The surface that the binder covers on the Rhodobacterales UPF0102 protein SAMN04488045_3030 runs from a helical face across a strand to the neighbouring loops. Methionine, cysteine, leucine and phenylalanine side chains give it a hydrophobic middle, bordered by charged residues and exposed backbone. The binder, an 87-residue minibinder, meets it mainly through helices 2 and 4.

Target sequence: MTIHDPLISRQAAEKATRGMLAYQAGQSAEQGVERHYLERGGVILARRWRGKAGEIDLIMDDGYGLVFVEVKKSRSHARAAQAVSRRQMERLCLASQEFMDAQGYSALTNMRFDVALMDGQGHIDVIENAFGA

Starting binder sequence: MEEIREKLLKLAEEANKDSSKSVEFLRALFDAINFVGENGSEKEVKEFYEIMEEIFEIHKNNRSMLMILEELVNLFDLLLAERRAAQ

Predicted complex (target, then binder):
């Protein structure tokens, strides 16, 4: 496994993220998920990252480690609509490993999987560590 | 279950030695989780937990893989609970 220093990666992504924050003024409701993480000190590493196993909607560095995010649209905040299918979990899990291998992240890198729910009014609800939720 | 165990432990060892092999390992692990979670007897479920413990030990120095494996154990527990509730 290639060793990757997450601090160096985070510093590069922080510079790119500051540029994106200025660009995203006047954002659509779909961009509210990104704002949720940015306001909490996160930096965006990739959007709609495509691996062989599938696409990851959003990849963030939250200062602790990598966060792989599945964004789901819902008409309401019903918790039943929050479920991620097993196929979606597999795709997210496999693609996350492709991302980490391609970018050279080390075996010591922290990571998690989140689900972000977006309703038609732009309200965002985030479930952290979503596989066992 | 012996065939599942042999396949998974071989793939786990290969993935621990070569991170480019992690996708193949995790795909096989997901297949086994789904199969045993949906169809496994109580004995097979117990055996599968034992296999997972061996997989954790193989990866004991691989923090990122251990964090993934923890999520997958939680998924397996959820599948069993859903099966029990549906009966």
């Amino acid at each position: 496994m290639t060793i990757h220093d997450p601090l160096i990666s985070r510093q590069a992504a922080e510079k790119a993220t500051r540029g994106m924050l200025a660009y995203q003024a006047g954002q659509s409701a779909e961009q509210g998920v990104e704002r949720h993480y940015l306001e909490r000190g996160g930096v965006i590493l990739a959007r709609r990252w495509r691996g062989k196993a599938g696409e990851i909607d959003l990849i963030m560095d939250d200062g602790y480690g990598l966060v792989f995010v599945e964004v789901k649209k819902s008409r309401s905040h019903a918790r039943a609509a929050q479920a991620v299918s097993r196929r979606q979990m597999e795709r997210l899990c496999l693609a996350s490993q492709e991302f980490m291998d391609a970018q050279g992240y080390s075996a010591l890198t922290n990571m998690r999987f989140d689900v972000a729910l977006m309703d038609g009014q732009g309200h965002i609800d985030v479930i952290e560590n979503a596989f066992g939720a | 279950m012996e065939e599942i165990r042999e396949k998974l432990l071989k793939l786990a060892e290969e993935a621990n030695k070569d991170s480019s092999k992690s996708v193949e390992f995790l795909r096989a692990l997901f297949d086994a989780i789904n199969f045993v979670g949906e169809n496994g007897s109580e004995k097979e479920v117990k055996e599968f937990y034992e296999i997972m413990e061996e997989i954790f030990e193989i990866h004991k120095n691989n923090r990122s893989m251990l964090m993934i494996l923890e999520e997958l154990v939680n998924l397996f527990d959820l599948l069993l609970a859903e099966r029990r509730a549906a009966q």

All structures and effects described here are computed predictions, and binding has not been measured. Each design is made from, and compared with, the reference, which is the best design so far and initially the starting sequence.

## Design 1: E38S

Glu38, on binder helix 2, forms a salt bridge with the target's Arg86. Replacing it with serine is predicted to be harmful, and the reference is unchanged. Ser38 hardly reaches the arginine, so the likely cost is the lost charge pair.

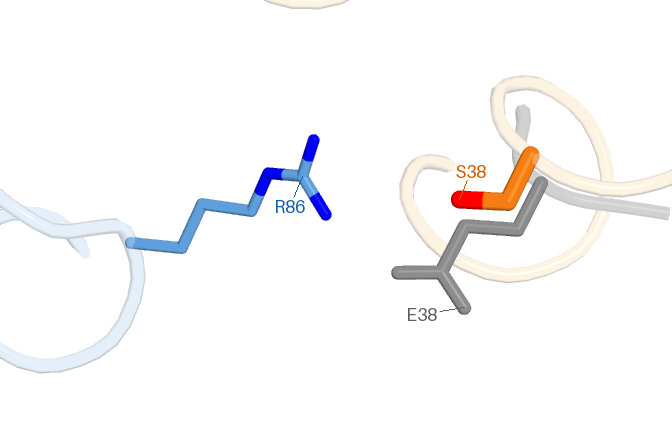
E38S beside target Arg86, with the old side chain in gray, the new one in orange and the target in blue. In every panel, a dashed line is a polar contact in that particular model; the discussion ignores those that don't recur across predictions.

## Design 2: E71V

On binder helix 4, Glu71 rests against target Phe131. With valine here, the design outperforms the reference in silico and replaces it. Val71 touches both Phe113 and Phe131 of the target, and a compact nonpolar side chain probably suits these rings better than a carboxylate, which is costly to shield from water. Elsewhere, binder Ser64 gains contact with target Met100 but loses its backbone hydrogen bond to Ala107.

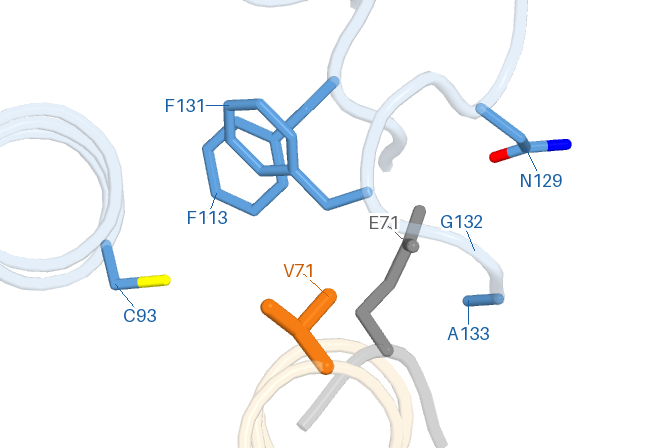
E71V among target Cys93, Phe113, Asn129 and Phe131.

## Design 3: I68L

Binder Ile68 lies against Cys93, Gln97, Met111 and Phe113 in the middle of the target surface. Its mutation to leucine is predicted to be harmless, but brings no gain and is not kept. Leu68 retains all these partners except Gln97, which binder Ser22 and Val23 now touch. Similar size and hydrophobicity plausibly explain the tolerance.

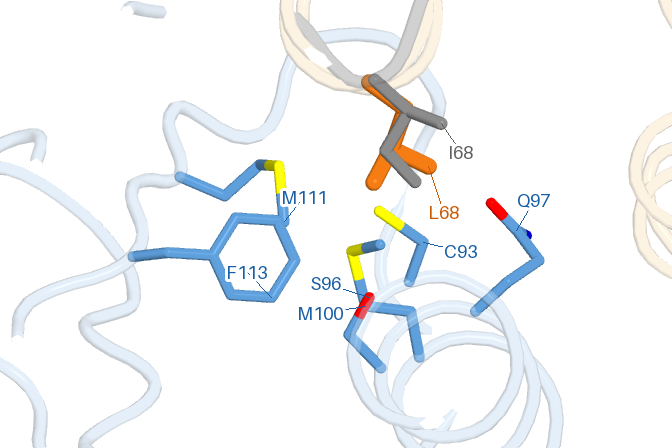
I68L with target Cys93, Gln97, Met111 and Phe113.

## Design 4: S64H

Ser64, early in binder helix 4, sits against target Met100 and Met111. The histidine variant is predicted to bind more weakly, so serine stays. His64 adds hydrogen bonds to target Gln97 and the backbone of Ser106 and Ala107. However, binder Ser19 and Ser20 lose their bonds to target Asp101, and binder Ile68 leaves target Phe113. The larger ring may make its own contacts at the expense of the surrounding fit.

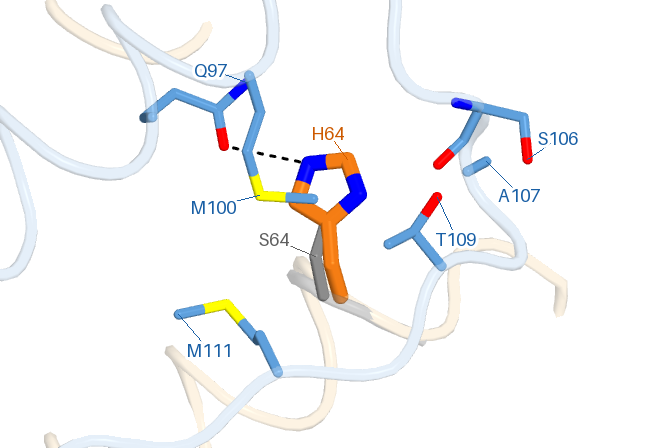
S64H with target Gln97, Met100, Ser106, Ala107 and Met111.

## Design 5: N62S+E70Q

Asn62, in a binder loop, contacts target Ala107, while Glu70 on helix 4 only grazes target Ala133. Together the mutations are predicted to be helpful, and both enter the reference. Ser62 makes little contact with Ala107 and Gln70 has no consistent partner, although binder Ser64 recovers its backbone bond to Ala107 and binder Ser20 loses its bond to target Asp101. These contacts do not clearly explain the gain, and neither mutation can be credited alone.

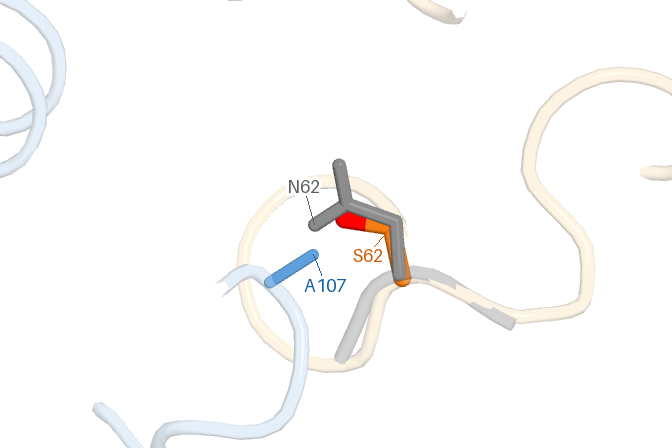
N62S next to target Ala107.

## Design 6: M67Y

Met67, on binder helix 4, touches only Met111 of the target. With tyrosine in its place, the design is predicted to bind more tightly and becomes the reference. Tyr67 lies along target Met111, Arg112, Phe113 and Asn129, and hydrogen-bonds to Asn129 and the backbone of Phe113. The likely advantage is a ring that covers the strand while placing a hydroxyl beside polar partners. Further off, binder Asn34 gains a hydrogen bond to target Arg86 as binder Glu82 loses its salt bridge there.

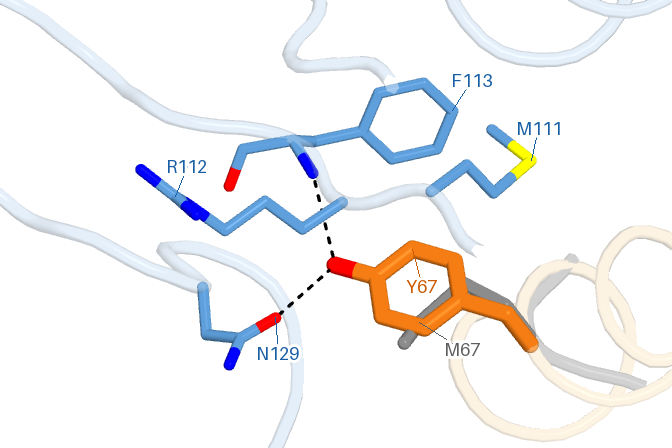
M67Y against target Met111, Arg112, Phe113 and Asn129.

## Design 7: L79Y

Further along binder helix 4, Leu79 leans on target Arg86. Tyrosine leaves predicted binding about the same and is not adopted. Tyr79 contacts the same arginine, which loses its links to binder Asn34 and Glu38 but pairs with binder Glu82. One salt bridge may compensate for the other.

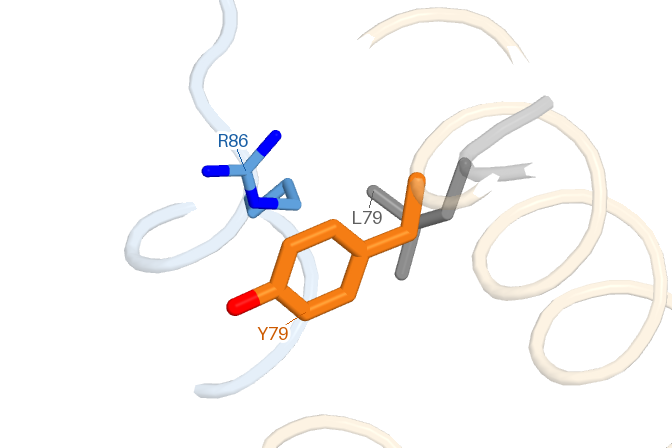
L79Y beside target Arg86.

## Design 8: L79W

Tryptophan now replaces binder Leu79 next to target Arg86. This design is level with the reference in silico, and leucine remains. Trp79 still touches only the arginine, while binder Leu75 loses contact with it, so the added bulk appears to find no further useful surface.

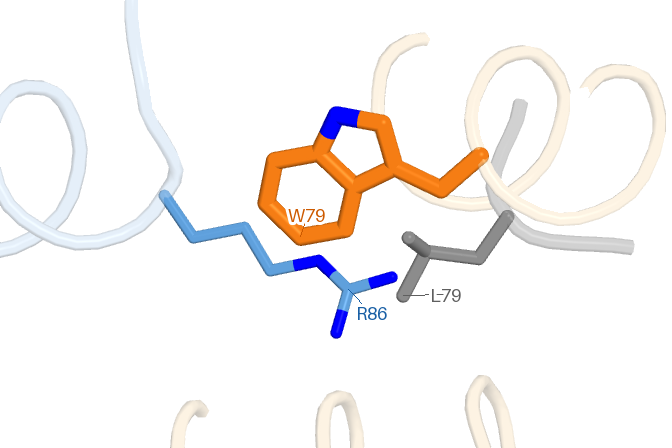
L79W beside target Arg86.

## Design 9: N61D

The binder loop residue Asn61 makes only glancing contact with target Ala107 and Leu108. Aspartate is predicted to be harmless, and the reference stands. Asp61 is just as peripheral, which probably explains why the new charge matters little.

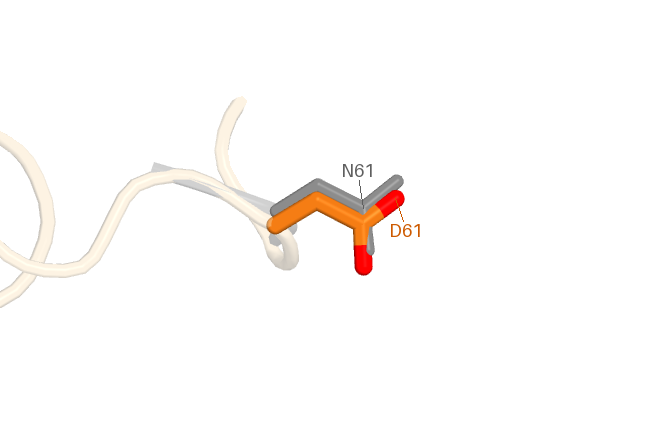
N61D, with no target residue near enough to be drawn.

## Design 10: I68K

This mutation puts a charge at binder Ile68, which contacts target Cys93, Gln97, Met111 and Phe113. Predicted binding is essentially unchanged, and isoleucine is retained. Lys68 gives up Phe113, keeps the other three and hydrogen-bonds to Gln97. Its methylene chain may stand in for isoleucine while the amino group finds a polar partner. As with I68L, the binder's hydrogen bonds to target Asp101 disappear without a net penalty.

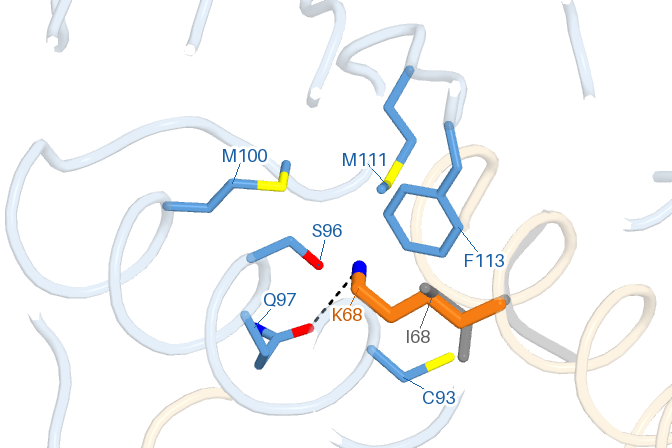
I68K with target Cys93, Gln97, Met111 and Phe113.

## Design 11: S19G+V71E

Binder Ser19 hydrogen-bonds to target Asp101, and binder Val71 meets target Phe113 and Phe131. The double mutant underperforms in silico and is set aside. Gly19 scarcely contacts Asp101, while Glu71 loses Phe113 and bonds to the backbone of target Gly132. Design 2 suggests that the glutamate contributes to the decline, but the two mutations' shares cannot be separated here.

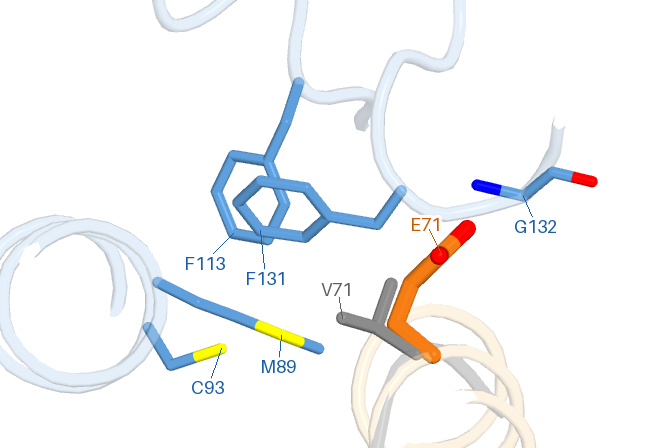
V71E with target Phe113, Phe131 and Gly132.

## Design 12: V71W

Binder Val71, against target Phe113 and Phe131, is enlarged to tryptophan. The mutation is predicted to be harmful, so valine stays. Trp71 keeps Phe131 and reaches target Met89 and Cys93, but leaves Phe113, and binder Asn74 loses its hydrogen bond to the Phe131 backbone. Hydrophobicity alone seems insufficient, since the indole is probably too large to sit where valine does.

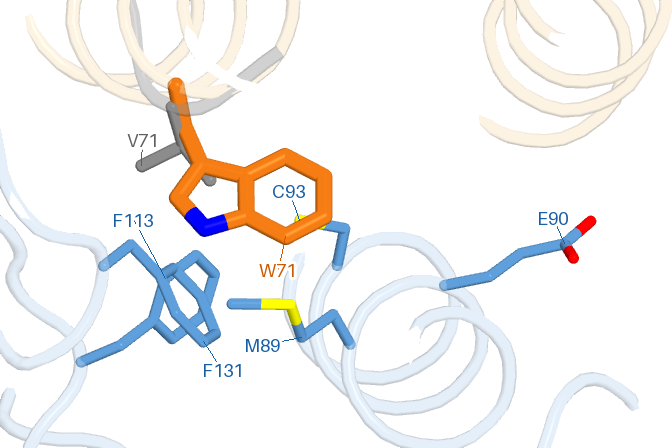
V71W among target Met89, Cys93, Phe113 and Phe131.

## Design 13: N34D

Asn34, on binder helix 2, hydrogen-bonds to target Arg86. Changing it to aspartate makes no appreciable difference in silico and is not carried forward. Despite its complementary charge, Asp34 only brushes the arginine. New contacts between binder helix 4 and target Gly132 and Ala133 may offset the lost bond, or that bond may contribute little.

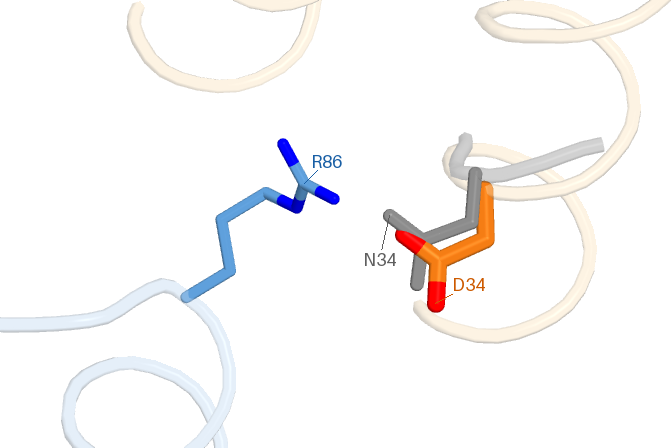
N34D near target Arg86.

## Design 14: R63E

Binder Arg63 shares a backbone hydrogen bond with target Ala107, rests on target Leu108 and bonds to that leucine's backbone. Reversing its charge is predicted to be harmless, though the reference keeps arginine. Glu63 loses the bond to Leu108 but preserves the other two interactions, suggesting that backbone placement and packing matter more here than charge.

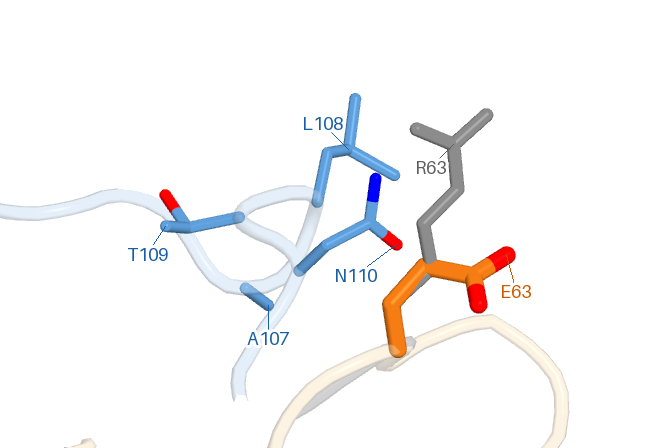
R63E along target Ala107, Leu108, Thr109 and Asn110.

## Design 15: L79I

Binder Leu79, in contact with target Arg86, becomes its branched isomer isoleucine. The design is predicted to bind about as tightly as the reference, which stays in place. Ile79 maintains the contact, and the arginine trades binder Leu75 for a salt bridge with binder Glu82. Together with the aromatic variants, this suggests a position with little preference for shape.

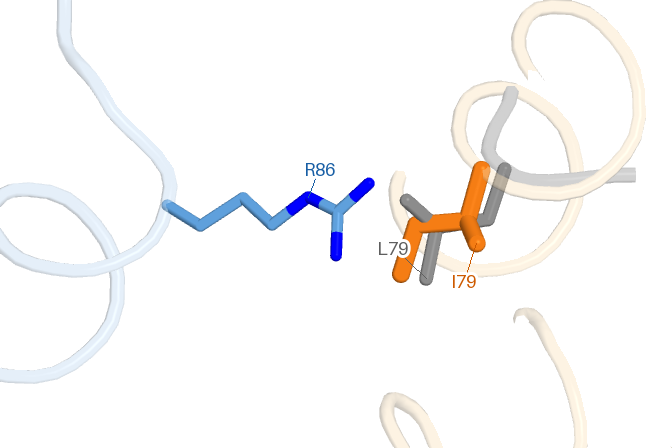
L79I beside target Arg86.

## Design 16: Y67W

Binder Tyr67 spans target Met111, Arg112, Phe113 and Asn129, with hydrogen bonds to the last two. The tryptophan variant is predicted to bind much more weakly and is rejected. Trp67 still touches Met111 and Asn129, but exchanges Arg112 and Phe113 for target Gly132 and Ala133 and makes neither bond. Tyrosine's particular shape and hydroxyl therefore appear to matter more than aromatic character alone.

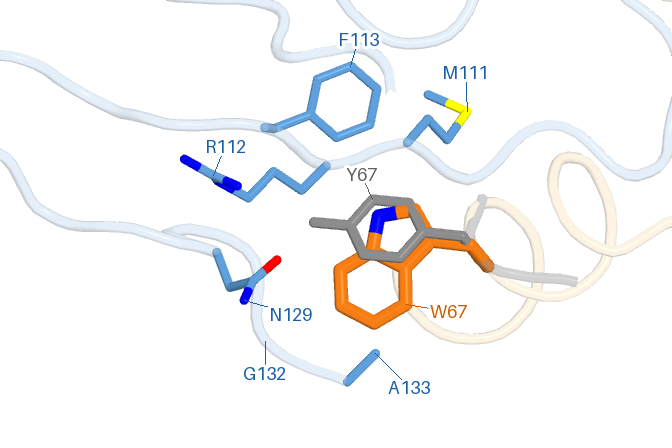
Y67W with target Met111, Arg112, Phe113, Asn129, Gly132 and Ala133.

## Design 17: Y67M+V71E

Two binder positions return to their starting residues: Tyr67, bonded to target Phe113 and Asn129, and Val71, nestled against target Phe113 and Phe131. In silico the pair underperforms by a wide margin, and the reference holds. Met67 touches only target Asn110 and Met111. Glu71 contacts both phenylalanines and Asn129, and bonds to the Phe131 backbone. In line with designs 2 and 6, the loss probably combines the missing tyrosine bonds with the cost of a charge against nonpolar rings.

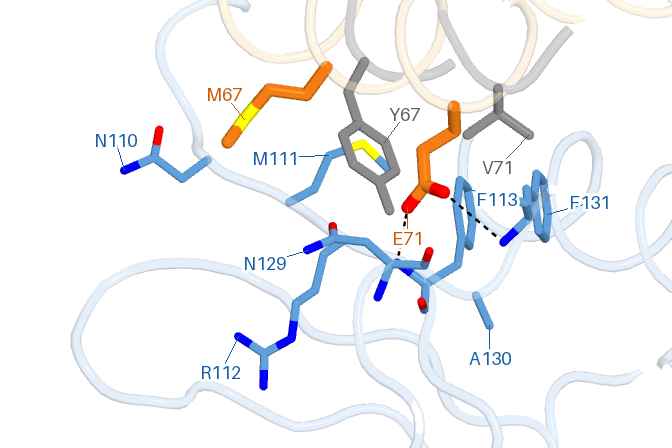
Y67M+V71E with target Asn110, Met111, Phe113, Asn129 and Phe131.

## What the target wants from a binder

The best design overall is design 6, which carries N62S+M67Y+E70Q+E71V and is predicted to bind far more tightly than the start, with a confidently modelled interface.

Final binder sequence: MEEIREKLLKLAEEANKDSSKSVEFLRALFDAINFVGENGSEKEVKEFYEIMEEIFEIHKNSRSMLYILQVLVNLFDLLLAERRAAQ

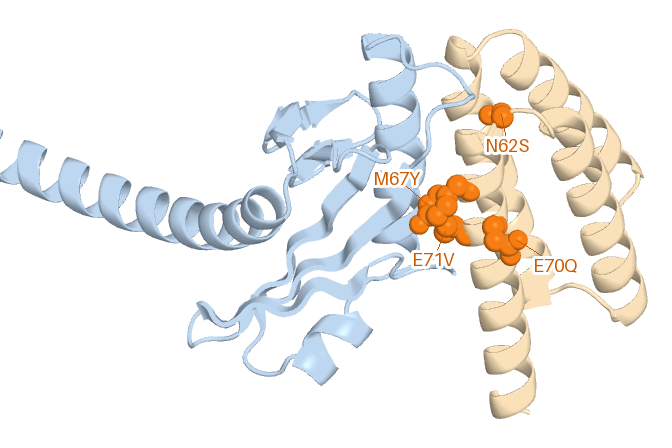
The final complex, with the target in pale blue, the binder in pale orange and side chains that differ from the start as orange spheres.

The clearest preferences lie on binder helix 4. The predictions favor tyrosine at 67, able to bond to target Asn129 and the Phe113 backbone, and a compact nonpolar residue such as valine at 71, against target Phe113 and Phe131. They also favor the small serine over histidine at 64. On helix 2 they favor glutamate at 38, within reach of target Arg86. Binder Val23, Leu26, Arg27 and Phe30 cover the target's helical face, but their preferences are untested, and binder Ser62 and Gln70 are supported only as a pair.

Binder position 68 accepts isoleucine, leucine or lysine, all of which offer aliphatic surface, and positions 34, 61, 63 and 79 tolerate the mutations tried. The choices to avoid, according to the predictions, are methionine or tryptophan at 67, glutamate or tryptophan at 71, histidine at 64 and serine at 38.